# A helical minibinder on the sheet of a histidine kinase-like protein

The starting design was an 86-residue minibinder that laid two helices across the β-strands and neighboring loops of its target, a histidine kinase-like protein from Murinocardiopsis flavida, possibly represented here by one domain. All structures and effects described were computed, with a structure predictor's rating of the interface standing in for measurement.

Target sequence: MSGVGTGRLVAVSEFWRCPGDPTQCPGLRHRTRTALHAFAHVVDDAELVISELFGNACRHTRSGQGGTVAVSISALRTGFVVLTVTDDGPLTDPATGRPRVPRLADPAPLAIGHRGLRLVADVCDLWGCSRTDEGGHAVWAAFESPLYRPFAALSA

Starting binder: MDEEAKKAYDYVQKKKKKVKDPIKEPLLDILLRLIEKTASSGFEEDKEKADEIYKDIIEVAEKIVNDEFEEDDEIFEEIDNIVEKI

Modelled complex:
Amino acid sequence: MSGVGTGRLVAVSEFWRCPGDPTQCPGLRHRTRTALHAFAHVVDDAELVISELFGNACRHTRSGQGGTVAVSISALRTGFVVLTVTDDGPLTDPATGRPRVPRLADPAPLAIGHRGLRLVADVCDLWGCSRTDEGGHAVWAAFESPLYRPFAALSA
Amino acid sequence: MDEEAKKAYDYVQKKKKKVKDPIKEPLLDILLRLIEKTASSGFEEDKEKADEIYKDIIEVAEKIVNDEFEEDDEIFEEIDNIVEKI
């Protein structure tokens, strides 16, 4: 339907913080599907990305050691969608009290980077990561508006 | 990219490098993408319109970096308005 240019989606802004416990994942997936139900172009991929990023936060960061994971969904009425998953930061070595060496290699991003980052890169248009001021990591994935098509193809 | 697109891109990229906010960084990356889309679109016949879009993008980037907005959906609406122009 050509209504994308005339029929607008409704903007979505959601923020959730939950325990870094894998049993939270089904609820996060459901909330993601509900929030993005009108964004059919991305809802399945967004759910997949959220699931991957949440699972890695639980397995590889302090979020899974009694901490939390923050999930943000920003969906624009033109169809851009941004997901951000923020964890509490890398585990510390209990023997030394220092962050593990993979903090240099970002253990969650490295684990994601082999299979998880390839998955994120395969399904989203843009992604990135950064450290937070609290020592955690935020990974974000963005899906472009479906309005963006080759201009020449439309005008021919 | 033409000279005006490159100037806008470099400006927003410099602002992004100073930001350590996991919400602001993706929004600034979206703005960089919009500059690329504008530069690669068919605005070659209407360069003045493209330059206006770059100006709009720079203004939104400044609002994001400087927290010059009351609520997040204000920034989303401004980004959406730019997307619709492209």

Along binder helix 2, Pro26, Asp29, Ile30 and Leu34 covered the target's Phe80, Val82, Trp140 and Tyr148, while Arg33 formed a salt bridge with target Glu144. On binder helix 4, Phe76 and Ile79 leaned against target Leu76, Asp80 hydrogen-bonded to the target's Arg77–Thr78 loop, and Val83 sat among the target's Thr78, Phe80 and Tyr148. Each mutant was made from the running best and compared with it.

## Helix 2 and the loop before it

The first mutant, K37F in helix 2, left predicted affinity about the same. The lysine had rested on target Tyr148, whereas the phenylalanine met target Leu154, with the binder in a different pose. The ring found a greasy partner, but the new arrangement brought no advantage, and the lysine stayed.

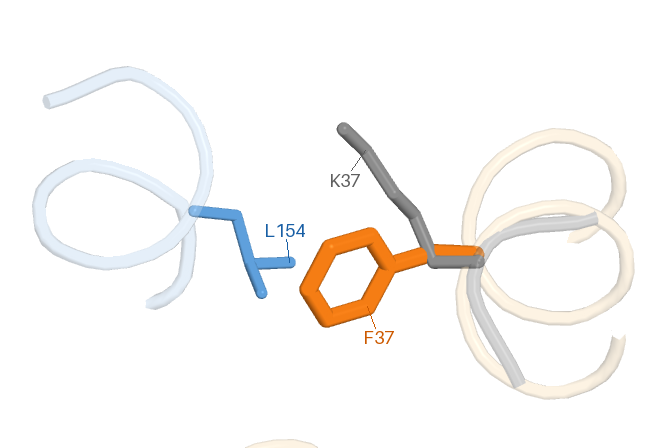
K37F beside target Leu154, with the old binder laid onto the new pose, the old side chain gray, the new one orange and target residues blue. Each close-up shows one of several predicted models, with close polar atoms joined by dashes; some don't hold up in repeat predictions, and the text doesn't count them.

With P22D, computed binding went down. Binder Pro22, in the loop before helix 2, had touched target Ala138, and the mutant could not be placed with confidence. Aspartate probably cost both a small nonpolar contact and the stiffness that proline gives a loop.

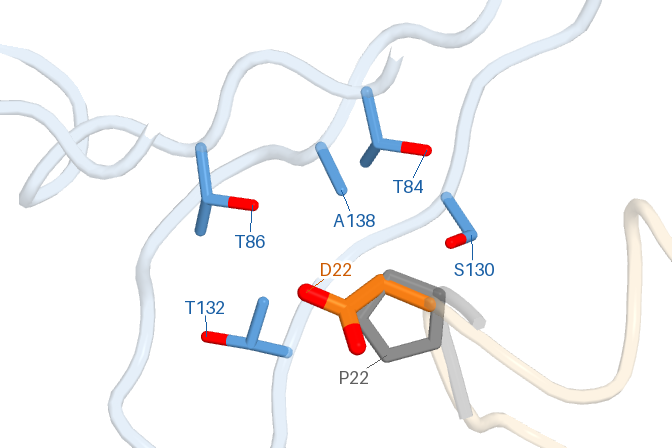
P22D laid onto the earlier pose, near target Thr84, Thr86, Ser130, Thr132 and Ala138.

Predicted affinity fell sharply for P26L with S41T, both in helix 2. Binder Pro26 had fitted against the target's Val82 and Trp140, while Ser41 only grazed target Phe151. No reliable pose remained. Leucine may have been too bulky for that spot, although the two mutations were not separated.

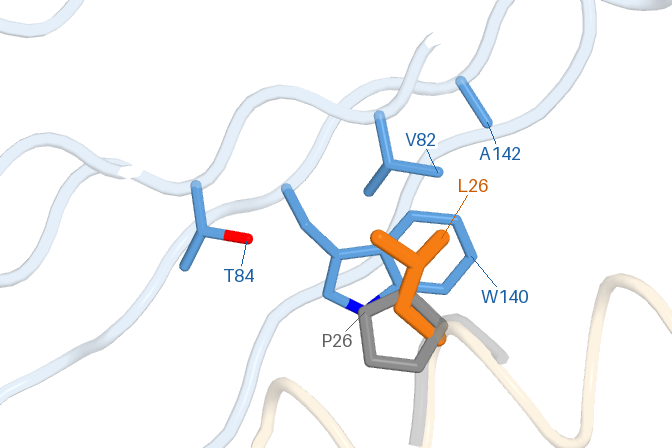
P26L laid onto the earlier pose, near target Val82, Thr84, Trp140 and Ala142.

## Helix 4 and the target's Arg77 loop

N81D with E84L made no real difference to computed binding and was set aside. Binder Asn81 had hydrogen-bonded to target Arg77, and binder Glu84 had formed a salt bridge with it. Both links vanished, although the leucine still lay against target Thr78. These polar contacts seemed dispensable, perhaps because water competes well for exposed charges.

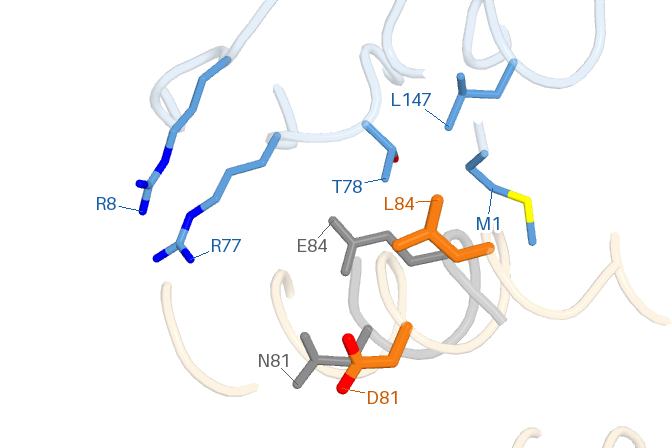
N81D and E84L with target Met1, Arg8, Arg77, Thr78 and Leu147.

F76L lowered predicted affinity. The binder's phenylalanine had spread over the target's Ser74 and Leu76, and with leucine the docking became uncertain. Hydrophobicity alone was apparently not enough where a broad, flat ring had covered the strand.

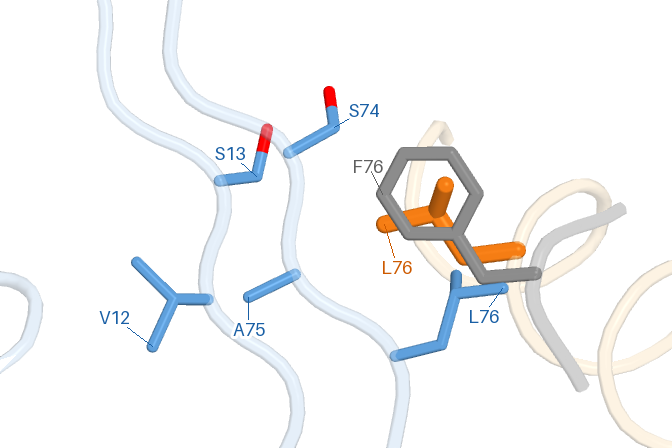
F76L with target Val12, Ser13, Ser74, Ala75 and Leu76.

Computed binding also went down for I23T with V83T, which gave no dependable pose. Binder Ile23, a loop residue, had only brushed target Ser72, but Val83 had been nestled against the target's Thr78, Phe80 and Tyr148. Threonine has valine's shape with a hydroxyl in place of a methyl, a plausible liability beside aromatic rings. Either mutation could have contributed.

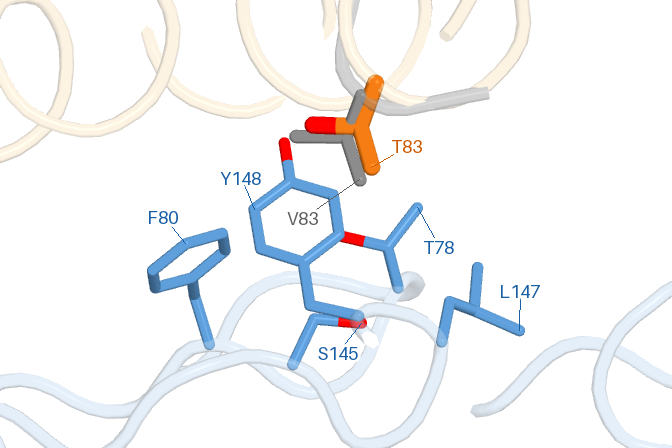
V83T laid onto the earlier pose, near target Thr78, Phe80, Ser145, Leu147 and Tyr148.

## The Phe80, Trp140 and Tyr148 surface

K37R raised predicted affinity and became the running best. Like the lysine, the arginine lay against target Tyr148, but it also formed a salt bridge with target Glu144. Its longer reach and broad guanidinium group probably let it serve both partners at once.

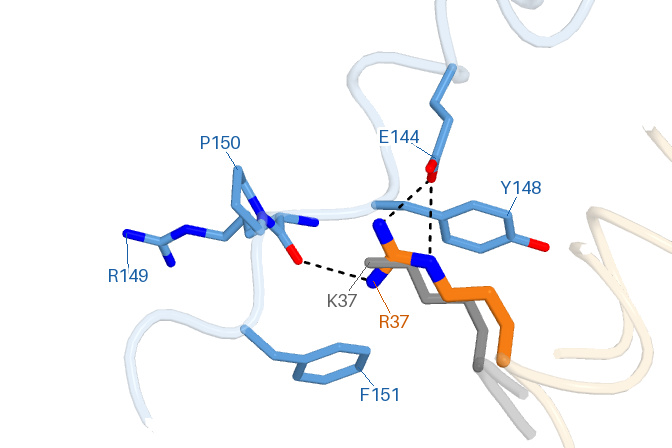
K37R with target Glu144, Tyr148, Arg149, Pro150 and Phe151.

The pair I30F and F76M sent computed binding far down, leaving no trustworthy pose. Binder Ile30 had packed against the target's Phe80 and Val82, and binder Phe76 against the target's Ser74 and Leu76. A ring may have crowded the first site while flexible methionine covered the second poorly, but their shares of the loss were unknown.

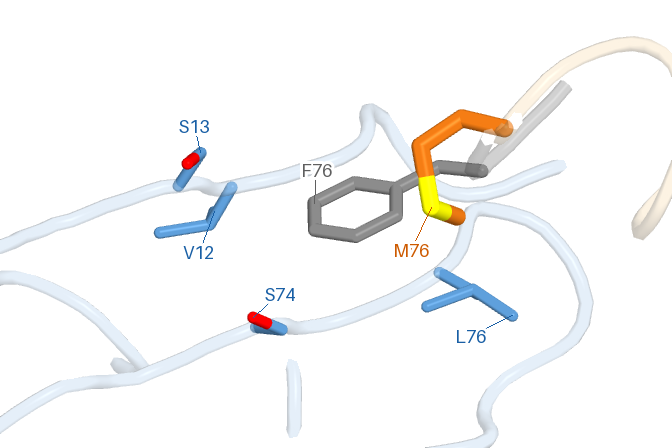
F76M laid onto the earlier pose, near target Val12, Ser13, Ser74 and Leu76.

Predicted affinity fell with E25N and V83H. In helix 2, Glu25 had hydrogen-bonded to target Ser130 and lain against target Trp140, whereas the shorter asparagine made no lasting contact. The histidine gained hydrogen bonds to the target's Thr78 and Glu144 and still touched Phe80, but lost valine's contact with Tyr148.

Elsewhere, binder Pro26 left target Val82, binder Asp80 lost its bond to the target's Thr78 backbone, and binder Asn81 released target Arg77. The new hydrogen bonds evidently did not repay these losses.

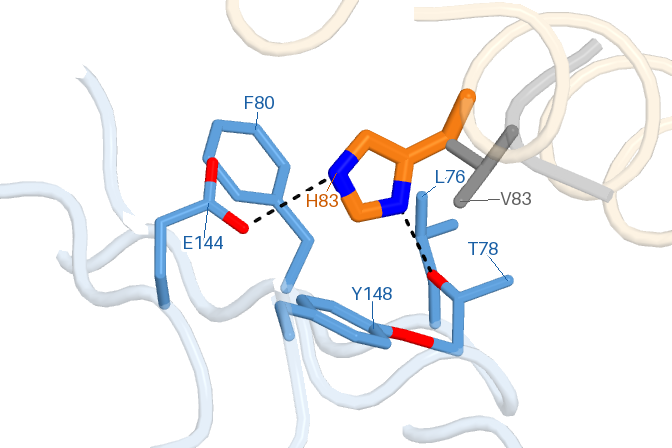
V83H with target Leu76, Thr78, Phe80, Glu144 and Tyr148.

Combining K16Y with E25Q produced a large fall in computed binding. Binder Lys16, in helix 1, had no steady hold on the target, while Glu25 had engaged the target's Ser130 and Trp140. The mutant had no convincing pose, and this pair alone could not show which mutation was responsible.

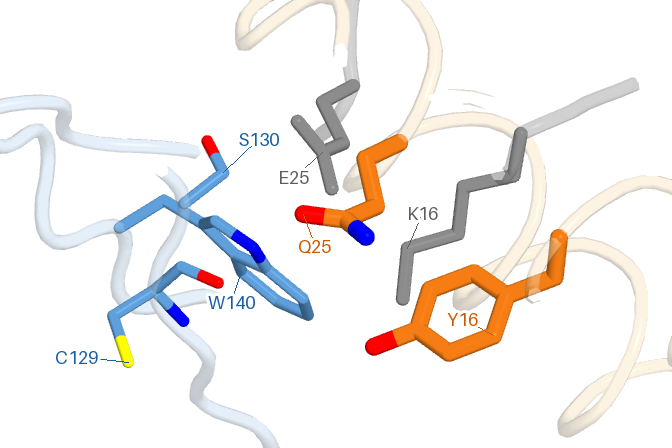
K16Y and E25Q, with target Cys129, Ser130 and Trp140 drawn.

For P26A with R37I, predicted affinity fell. The binder shifted pose, and the alanine touched target Phe80 as well as proline's former partners, Val82 and Trp140. The isoleucine gave up arginine's contacts with the target's Glu144 and Tyr148 for one with Leu154. This echoed K37F, since both hydrophobic replacements met Leu154 in an altered pose, though here the alanine may have shared in the effect.

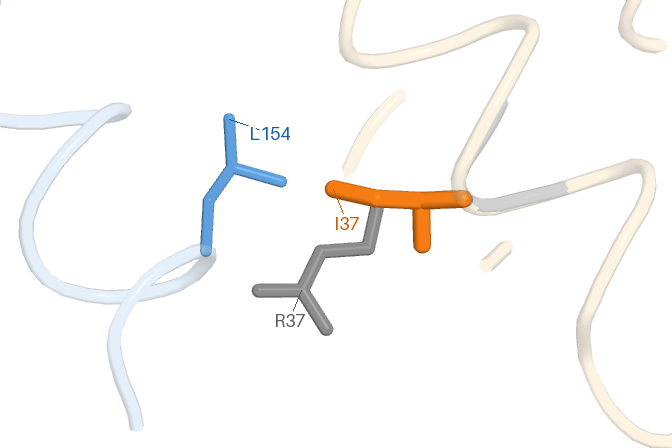
R37I beside target Leu154, with the old binder laid onto the new pose.

Computed binding went down steeply with P26S and E84A, and the binder found no clear placement. Proline's fit against the target's Val82 and Trp140 was at stake, as were glutamate's contacts with the target's Arg77 and Thr78. Because that salt bridge had earlier been lost without harm, the polar serine was the likelier cause, though this was not isolated.

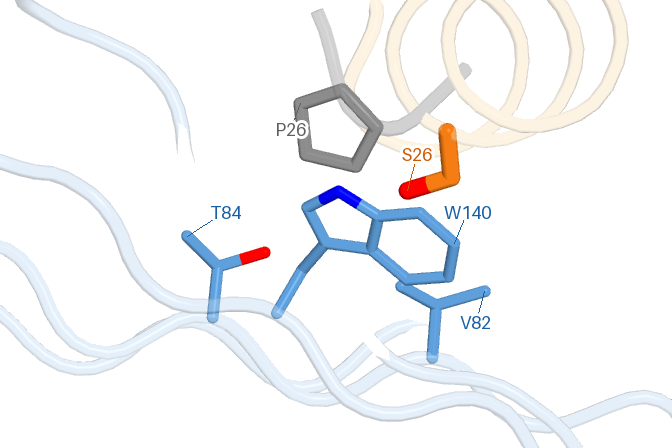
P26S with target Val82, Thr84 and Trp140.

## Around the target's Ser74–Leu76 strand

The single mutation L27Y caused a large fall in predicted affinity, with no credible pose. Binder Leu27, in helix 2, had made no consistent contact with the target, so lost contacts did not explain the result. The larger tyrosine may have disturbed the packing of the binder's own helices.

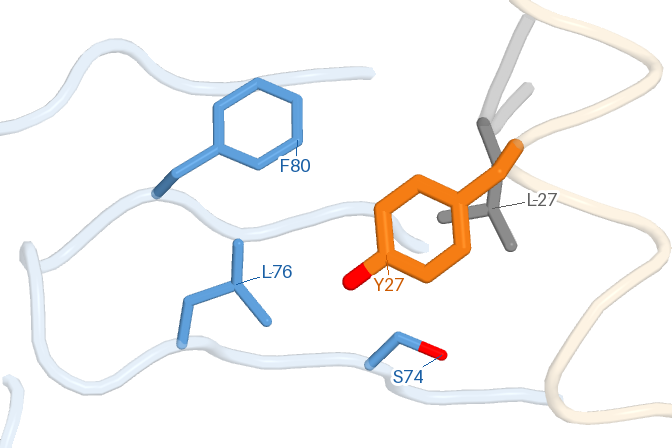
L27Y with target Ser74, Leu76 and Phe80.

E25A with F76S drove computed binding far down and left the pose unresolved. Alanine could not make glutamate's hydrogen bond to target Ser130, and serine offered little of the ring's cover over the target's Ser74 and Leu76. The result fitted a need for an aromatic residue at binder position 76, although two sites had been trimmed at once.

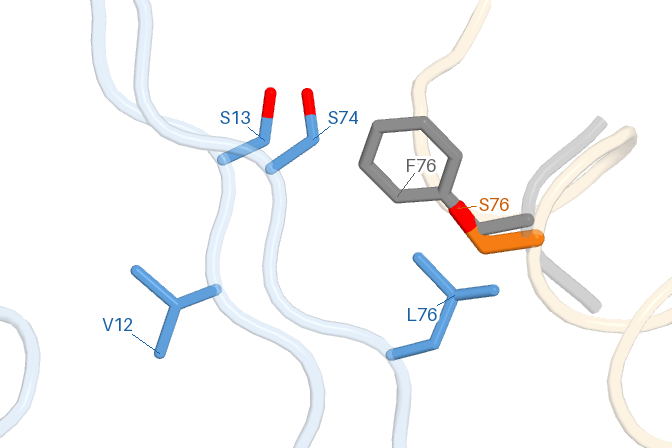
F76S laid onto the earlier pose, near target Val12, Ser13, Ser74 and Leu76.

Predicted affinity fell heavily with I79S alone. The binder's isoleucine, in helix 4, had pressed against target Leu76, and the serine mutant could not be docked reliably. A small polar side chain probably left that leucine poorly covered and may also have loosened the binder's core.

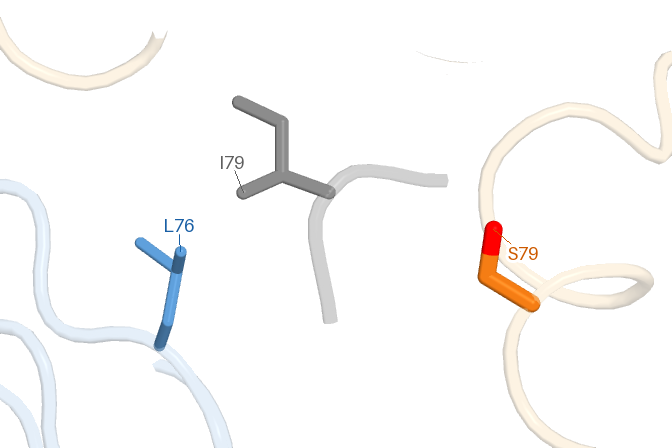
I79S laid onto the earlier pose, beside target Leu76.

## The rim of the interface

When K16Y was paired with N81D, computed binding went down a long way, and no firm pose emerged. Binder Asn81 had hydrogen-bonded to target Arg77, but an earlier mutant had tolerated its replacement. Suspicion therefore fell on the tyrosine, present in two large losses. As binder Lys16 had no regular target partner, any harm may have come through the binder's fold.

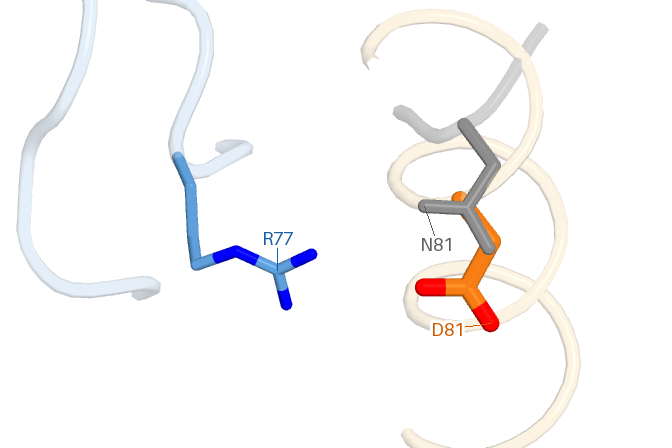
N81D beside target Arg77.

I23L with D73E made predicted affinity rise, and both were carried into the running best. The leucine skimmed target Ser72, as the isoleucine had. In helix 4, the longer glutamate just reached the target's Ala11 and Ser13, where the aspartate had made no stable contact. Such faint contacts did not explain the gain or assign it to either mutation.

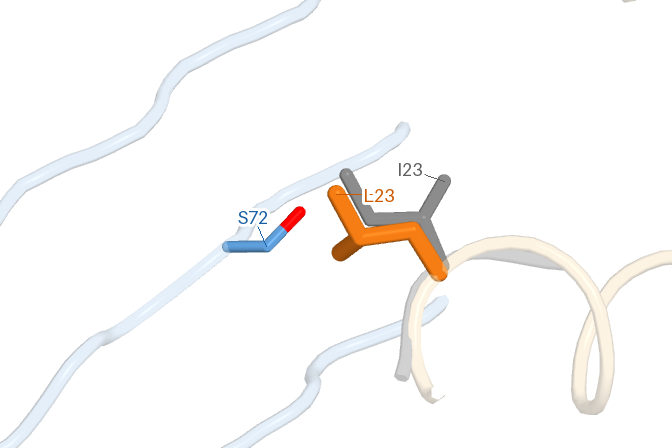
I23L beside target Ser72.

With E25Q and E84L, computed binding went up greatly, and the pair was kept. The glutamine preserved glutamate's hydrogen bond to target Ser130 and its contact with Trp140. The leucine stayed against target Thr78 and gave up the salt bridge to target Arg77, which also lost its links to the binder's Glu77 and Asn81. Meanwhile, binder Leu23 settled against target Thr84, and the binder's Arg33 and Glu36 met target Phe151.

Shedding two negative charges may have allowed closer seating, but neither mutation could be credited alone. E84L had earlier been part of a neutral pair, and E25Q part of a large loss, which now pointed more strongly to K16Y.

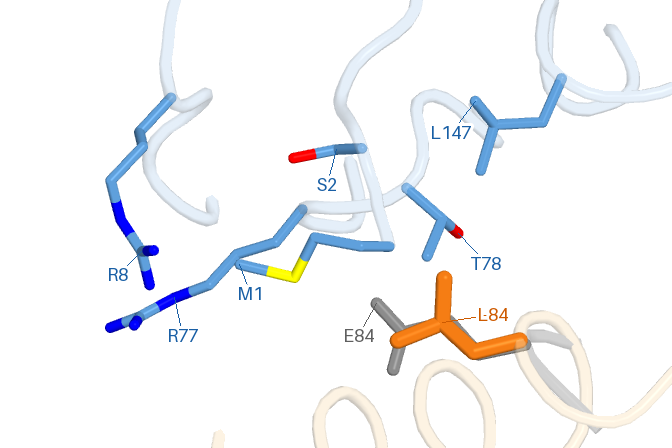
E84L with target Met1, Ser2, Arg8, Arg77, Thr78 and Leu147.

## What the target wants from a binder

The best design carried I23L, E25Q, K37R, D73E and E84L. Its interface was modelled with confidence, and its predicted affinity was far above that of the start.

Final binder: MDEEAKKAYDYVQKKKKKVKDPLKQPLLDILLRLIERTASSGFEEDKEKADEIYKDIIEVAEKIVNDEFEEDEEIFEEIDNIVLKI

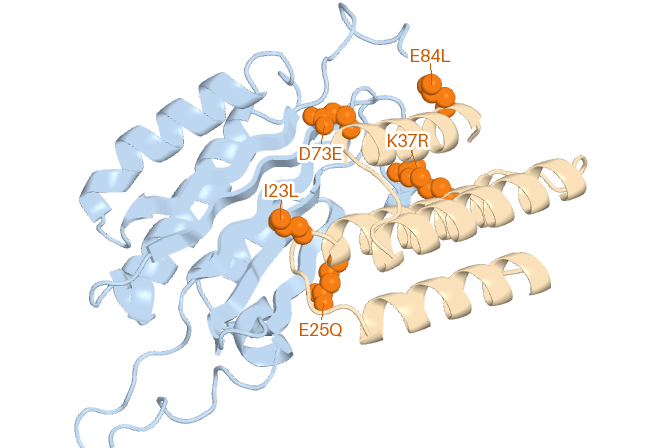
The whole final complex, with the target pale blue, the binder pale orange and the side chains that differ from the start as orange spheres.

The predictions favored a closely fitted nonpolar center. Binder Phe76 and Ile79 covered target Leu76, and single mutants supported an aromatic ring at the first and a sizable hydrophobic side chain at the second. Proline was likewise preferred to aspartate at binder position 22. The binder's Pro26, Ile30 and Val83 appeared to suit the target's Val82, Trp140, Phe80 and Tyr148, though that evidence came from paired mutations.

Around this center, the predictions favored arginine at binder position 37, linking the target's Glu144 and Tyr148. They also favored glutamine at position 25, reaching target Ser130, together with leucine at position 84 against target Thr78. Binder Arg33 and Asp80 retained their bonds to target Glu144 and the target's Arg77–Thr78 loop, but were never varied. Salt bridges to target Arg77 appeared expendable.

The changes to avoid, on these predictions, were polar or ill-fitting side chains in the center, a hydrophobic residue in place of binder Arg37, and tyrosine at binder position 27 and probably 16, even though neither original residue steadily touched the target.